Side-chain changes in a nanobody designed against a winged helix-turn-helix regulator

The target was a winged helix-turn-helix transcriptional regulator from Pseudomonadota, with the sequence: MRKRKIIGCVDEHGELHQGIPVFCRTKIHSPYGENWMQINQHFLEEFAARRDVGLEVYRVFMYLNARLDFHNIIRVPQVEIAKALGMRAPNVSRAVKKLVDLGILIPGPVASAWRLNPQAGWKGKVVDLREAQRQRLEIVK

The starting nanobody, numbered sequentially along its chain, was: QVQLVESGGGLVQAGGSLRLSCAASGFPIGENSTYWYRQAPGKEREWVAAITSGKSFTEYADSVKGRFTISRDNAKNTVYLQMNSLKPEDTAVYYCYVLPSTDYWGQGTQVTVSA

The two are predicted to dock like this:
Amino acid sequence: MRKRKIIGCVDEHGELHQGIPVFCRTKIHSPYGENWMQINQHFLEEFAARRDVGLEVYRVFMYLNARLDFHNIIRVPQVEIAKALGMRAPNVSRAVKKLVDLGILIPGPVASAWRLNPQAGWKGKVVDLREAQRQRLEIVK
Amino acid sequence: QVQLVESGGGLVQAGGSLRLSCAASGFPIGENSTYWYRQAPGKEREWVAAITSGKSFTEYADSVKGRFTISRDNAKNTVYLQMNSLKPEDTAVYYCYVLPSTDYWGQGTQVTVSA
């Protein structure tokens, strides 16, 4: 049985440096920068086809996805939604309630936050998505 | 008039149990999702458990999974939180929260778990 020791590395100029090399992958930079998320296309098709969802609910859904933080956190107060979308406060409240009733929004870790159900979409490390989808609050079909 | 009233808190030794109640008046609690949150001194209100409207799907924060059970009795217009195997870390004021057309919180009930 043969065992090799790493005793150094060669830099871009051909010089040997003694030590243990650290292998770092070059970070793949998206053309969108940090301003993108994954969306589940099957969810999107089913949601778009619903006959019980008003246009204002879809507008709020789109805005919340645009404001989605890492690990699906949504910290957008309803007053900010109302201002951004030009909607009256009662209509925002009803739209948020519809998204909650459908299971598209689920509780965040604290009272000031919601989460997007990972069954609908994801913003976070891809390796974490499988675990995030183990939560039991289902999207209503 | 719309109200939520929490009850059932108290002092209990570690390993003990309590059942919290969230009684609603002025609206049918079963047509809304209901959430339990808790707040320890100096911390934000943290989510504990949820029960959805309709089909009664439930979910729990990782810190309480397997120890706490949320349930609903529509005939009594009440949501319950059964808390078993209590730990000192569970000490907090517990609030129920319902999202009808406007946000409603209860006044809270204190749970204290002694070592």

All structures, and the effect of each change on binding, were computed rather than measured.

The first variant changed Leu99 to Phe in the nanobody's CDR3, and predicted binding was much weaker than for the starting design, which served as the template. Leucine had rested against the target's Lys97, Val100 and Trp114, whereas the variant could not be placed reliably. Phenylalanine is also hydrophobic, so its larger, rigid ring may have been the difficulty.

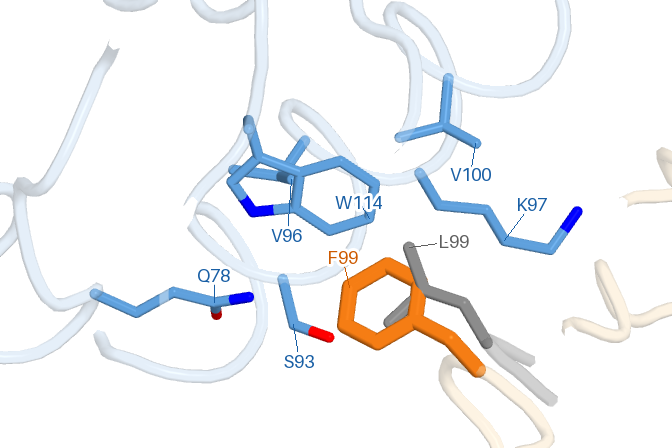
Leu99 to Phe, with the old side chain in gray, the new one in orange and target residues, including Lys97, Val100 and Trp114, in blue. Only one of the repeated predictions is pictured each time, with dashes for its possible hydrogen bonds; the text counts only contacts that most of the models share.

Changing Ser101 to His, also in CDR3, gave a far poorer predicted binder. Serine had formed a hydrogen bond through its backbone to Ser93 in a target helix. No dependable binding mode emerged with histidine. Since the same backbone groups were available, the bulky ring may have kept the loop from settling against the helix.

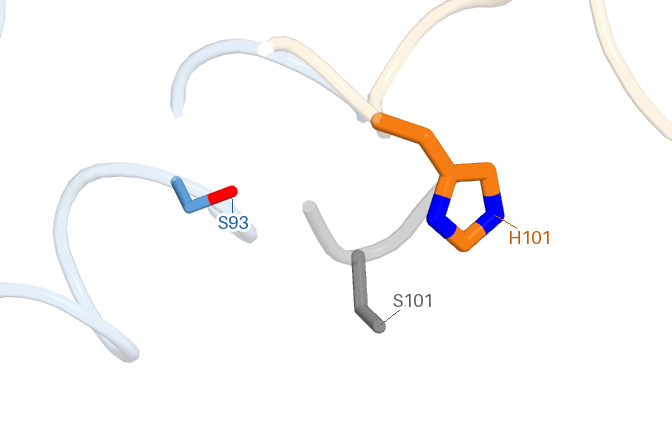
Ser101 to His beside target Ser93, with the variant laid onto the template's pose.

In CDR2, Glu59 to Asn was greatly inferior by the score. Glutamate had lain against the target's Gln135 and Leu137 and hydrogen-bonded to the backbone of Arg136. Asparagine is shorter and uncharged, and either difference could have disturbed this hold on the target loop, but the modelled complex was too uncertain to tell.

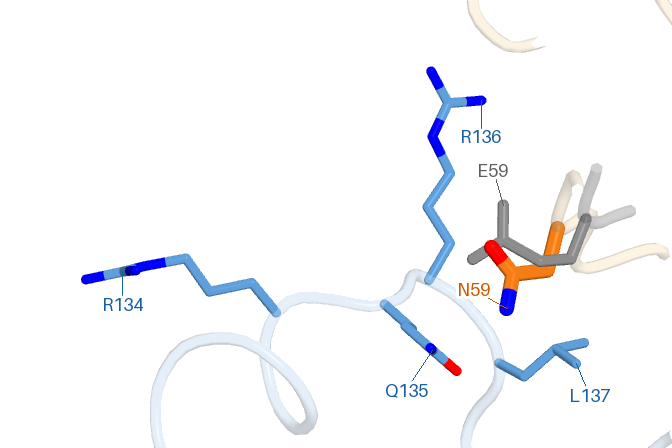
Glu59 to Asn, with target Gln135, Arg136 and Leu137.

With Ser33 changed to Asp in CDR1, the nanobody was expected to be a much weaker binder. Serine had only grazed the target's Val100 and Asp101, and the variant found no clear position on the target. Repulsion between the new carboxylate and the target's Asp101 was a plausible cause.

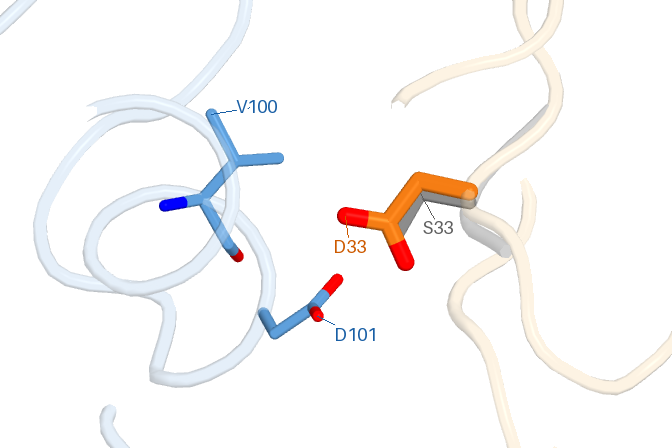
Ser33 to Asp, with target Val100 and Asp101.

The change of Glu59 to Leu made predicted binding far weaker. Leucine could in principle pack against the target's Leu137, but its side chain cannot form the hydrogen bond that glutamate had made to the Arg136 backbone. That loss was a likely explanation, although there was no trustworthy structure to confirm it.

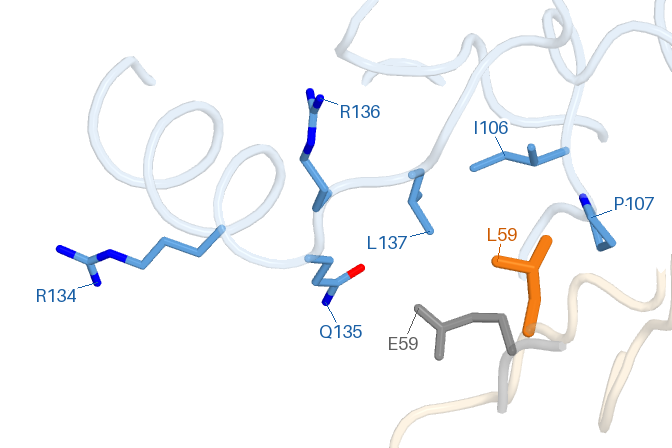
Glu59 to Leu, with target Pro107 and the segment from Arg134 to Leu137.

A variant carrying Leu99 to Lys was a much poorer predicted binder, and its placement was unresolved. The change put a positive charge where leucine had met the target's nonpolar Val100 and Trp114, close to the like charge of Lys97. Together with the phenylalanine result, this suggested a preference for a moderately sized aliphatic side chain.

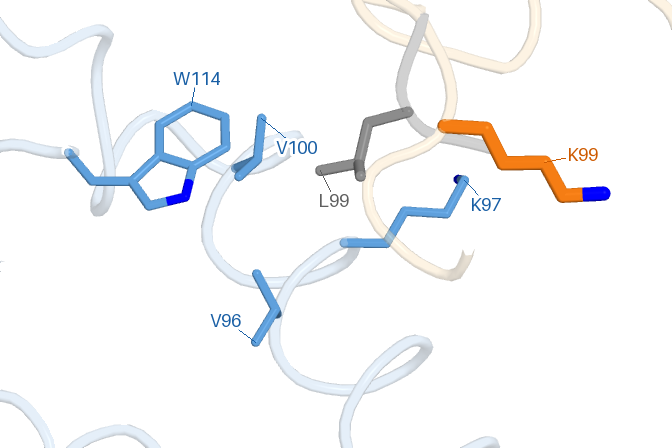
Leu99 to Lys, with target Val96, Lys97, Val100 and Trp114.

When Asn32 was changed to Leu in CDR1, predicted binding was weaker. Asparagine had made only marginal contact with the target's Lys97, and the leucine variant gave no convincing complex. A polar amide may have suited the neighbourhood of that lysine better than a hydrocarbon did.

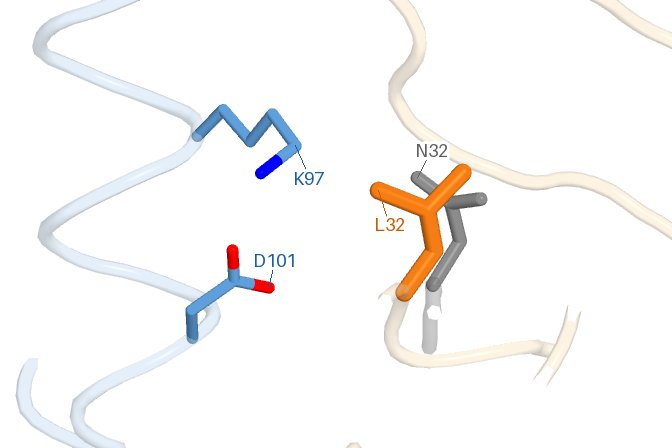
Asn32 to Leu, with target Lys97 and Asp101.

Elsewhere in CDR1, Tyr35 to Ile was far inferior by the score. The tyrosine had packed against the target's Pro107 and Trp114, both natural partners for a flat aromatic ring. The shorter, branched isoleucine probably could not span the two, although its contacts could not be established.

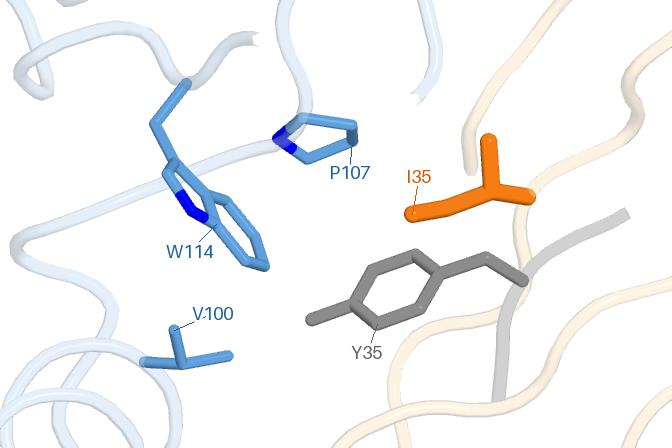
Tyr35 to Ile, with target Val100, Pro107 and Trp114.

Changing Asn32 to Asp produced a much poorer predicted binder. An acid might have turned asparagine's glancing contact with the target's Lys97 into a salt bridge, but no well-defined complex was obtained. The contacts did not explain why this nearly shape-preserving change cost more than leucine had.

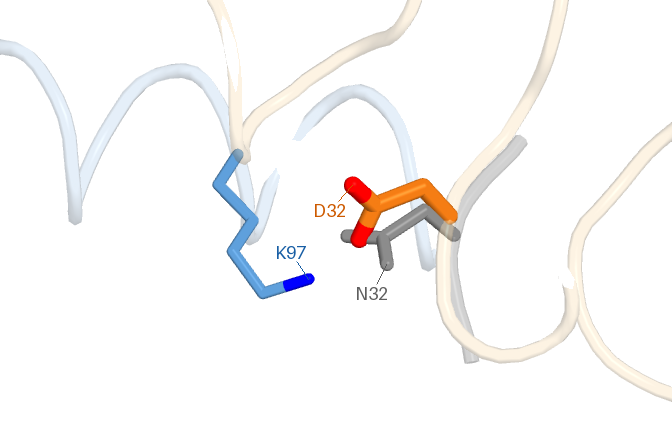
Asn32 to Asp, with target Lys97.

The next variant changed Glu59 to Asp, and predicted binding was stronger. Aspartate kept the contacts with the target's Gln135 and Leu137 and the hydrogen bond to the Arg136 backbone, and it now packed against Arg136 as well. The nanobody's Ala50 also came to rest on Leu137. Retaining the carboxylate on a shorter side chain may have drawn CDR2 closer to this loop, and the contrast with asparagine suggested that the charge mattered. This variant became the template.

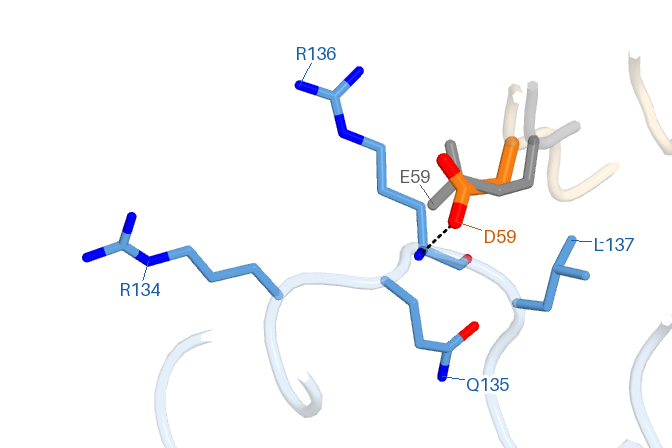
Glu59 to Asp, with target Gln135, Arg136 and Leu137.

On the new template, Asp59 to Ile gave a far poorer predicted binder. Aspartate had engaged the target from Gln135 to Leu137, whereas the isoleucine variant could not be positioned with confidence. As with leucine earlier, the likely cause was removal of the polar group that bonded to the target's backbone.

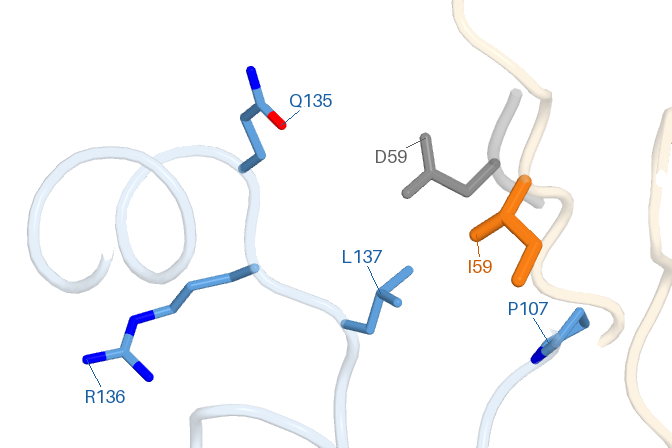
Asp59 to Ile, with target Pro107, Gln135, Arg136 and Leu137.

With Ser101 changed to Asp, the nanobody was expected to be a stronger binder. The backbone hydrogen bond to the target's Ser93 persisted, while the packing of CDR3 shifted: the nanobody's Tyr97 gained contact with target Trp114, and its Leu99 lost contact with target Val100 and Trp114. Attraction to the target's nearby Lys97 may have helped, although no salt bridge was seen. The change was carried forward alongside Asp59.

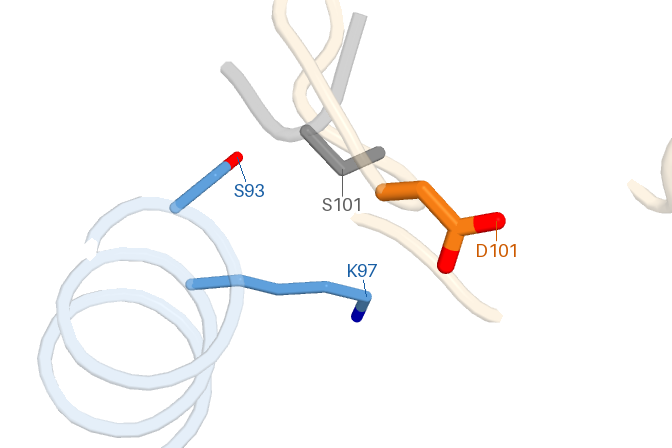
Ser101 to Asp, with target Ser93 and Lys97.

In CDR2, Phe57 to Lys left predicted binding essentially unchanged. Phenylalanine had lain against the target's Leu137 and Glu138, and lysine replaced that packing with a salt bridge to Glu138. The two kinds of interaction appeared to be of similar value, and the template kept its phenylalanine.

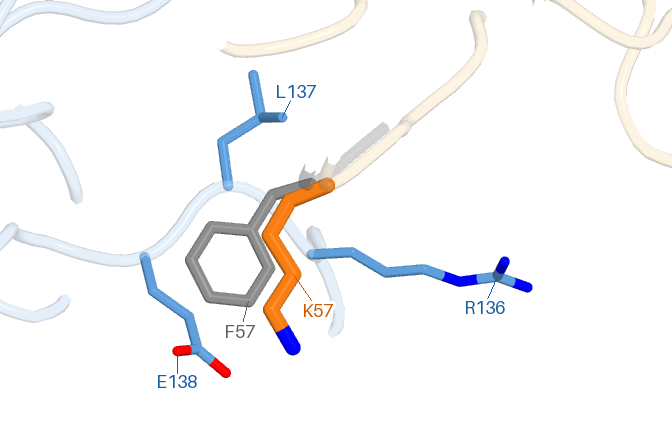
Phe57 to Lys, with target Arg136, Leu137 and Glu138.

The variant with Asp101 changed to Tyr was greatly inferior by the score. The backbone bond to the target's Ser93 disappeared, and tyrosine found no consistent partner. The nanobody also lost the template's hydrogen bonds from Asn32 to target Lys97 and from Asp59 to target Arg136, along with the packing of Tyr35 on target Trp114. A new hydrogen bond from Glu44 to target Ser112 and renewed contact of Leu99 with target Val100 did not compensate. As with histidine, a large ring here seemed to unsettle the wider interface.

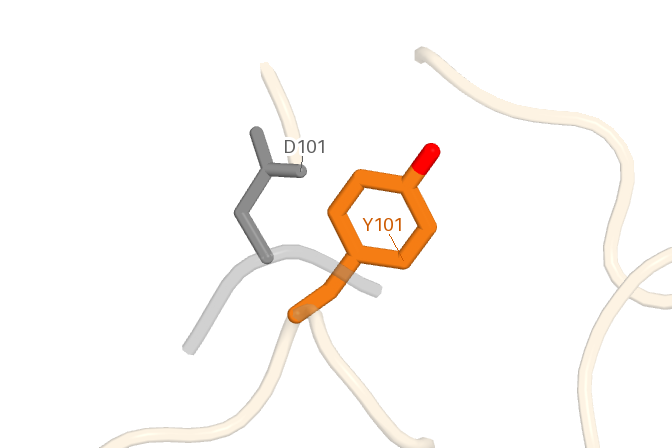
Asp101 to Tyr, with the template laid onto the variant's pose and no target residue near enough to be drawn.

Predicted binding was much weaker after Asp59 was changed to Leu, and no reliable arrangement of the two proteins was found. Leucine resembles aspartate in its branching but cannot reproduce its hydrogen bond to the target's Arg136 backbone. Shape alone therefore seemed insufficient at this position.

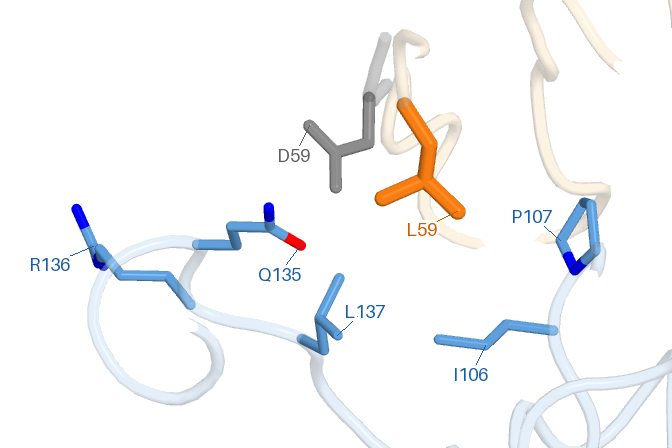
Asp59 to Leu, with target Pro107, Gln135, Arg136 and Leu137.

At the neighbouring CDR2 position, Thr58 to Leu yielded a far poorer predicted binder. Threonine had lightly touched the target's Arg136 and Leu137. Leucine brushed only Leu137, and the nanobody's Phe57 no longer packed against that residue. Threonine, which is well suited to β-strands, may have helped to position its neighbours, but these small contact differences did not fully account for so large an effect.

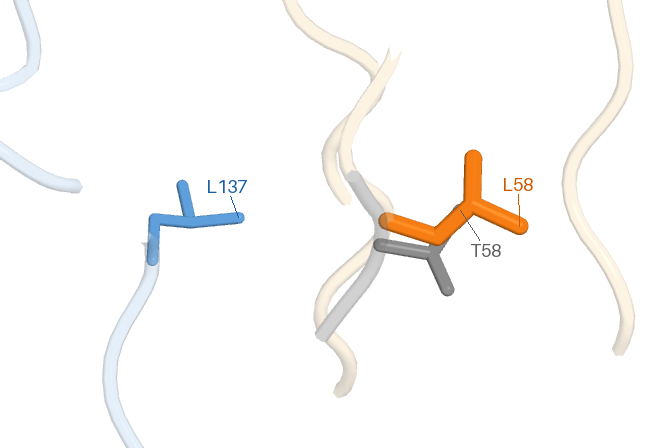
Thr58 to Leu, with target Leu137.

In CDR3, Pro100 to Leu made predicted binding much stronger. Proline had only skimmed the target's Lys97, and leucine made similarly light contact with Lys97 and Ser93. The adjacent Leu99, however, regained its packing on the target's Val100. The benefit was therefore probably indirect: proline restricts the backbone, and its removal may have let the loop fit the target helix more closely. This variant became the template.

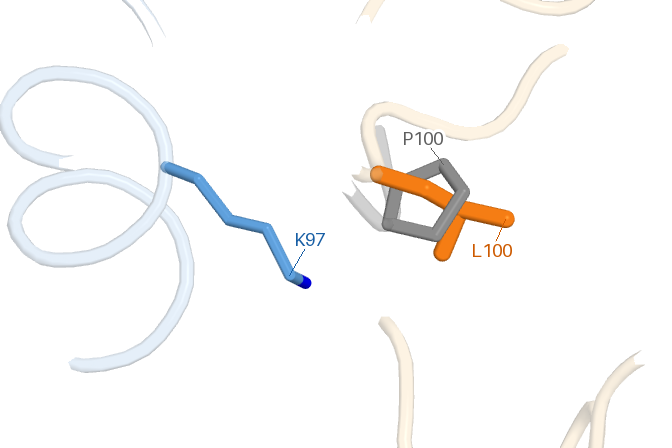
Pro100 to Leu, with target Lys97.

With Tyr35 changed to Val, the nanobody was expected to be a much weaker binder. Valine still touched the target's Pro107 but did not reach Trp114, and a new hydrogen bond from the nanobody's Glu44 to target Ser112 did not offset the loss. This agreed with the isoleucine result and pointed to a need for the reach of the aromatic ring.

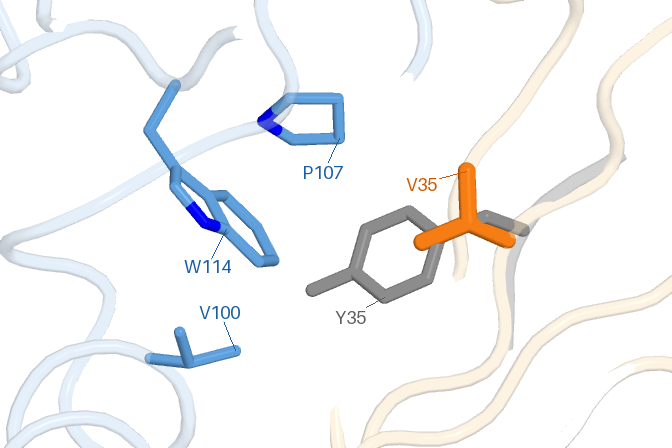
Tyr35 to Val, with target Val100, Pro107 and Trp114.

The best design overall combined Glu59 to Asp, Pro100 to Leu and Ser101 to Asp. It was a far better predicted binder than the starting nanobody, and its interface was modelled with confidence. Its sequence was: QVQLVESGGGLVQAGGSLRLSCAASGFPIGENSTYWYRQAPGKEREWVAAITSGKSFTDYADSVKGRFTISRDNAKNTVYLQMNSLKPEDTAVYYCYVLLDTDYWGQGTQVTVSA

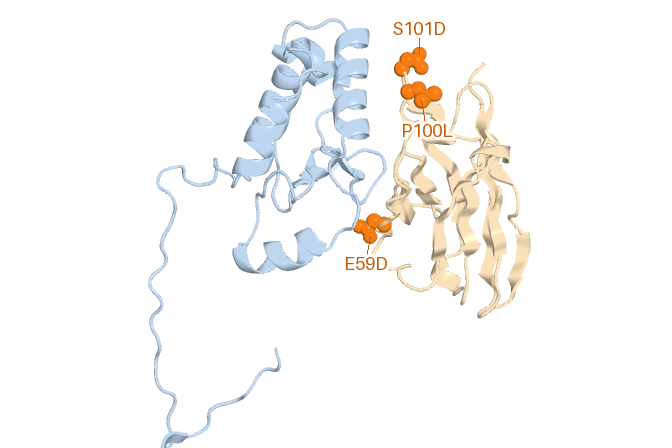
The whole final complex, with the target in pale blue, the nanobody in pale orange and the side chains that differ from the start as orange spheres.

Taken together, the predictions favored a nanobody that engaged three parts of this target. Along the target segment from Pro107 to Trp114, the nanobody's aromatic Tyr35 bridged Pro107 and Trp114, and its Tyr97 added packing on Trp114. Framework residues Arg45 and Trp47 made backbone hydrogen bonds to target Ala111 and Pro109, respectively, supported by packing from Tyr37, Glu44 and Trp105, although these framework positions were never varied. At the target loop from Gln135 to Glu138, the preference was for a short acidic side chain at nanobody position 59, with threonine retained at 58 and either phenylalanine or lysine at 57. Against the target helix bearing Ser93, Lys97 and Val100, the favored nanobody residues were leucine at 99 and 100, aspartate at 101 and asparagine at 32.

The predictions disfavored uncharged replacements at nanobody position 59, smaller branched residues at 35, phenylalanine or lysine at 99, and bulky rings at 101. They also argued against leucine or aspartate at 32, aspartate at 33 and leucine at 58, positions where slight contact with the target did not mean that the side chain was free to vary.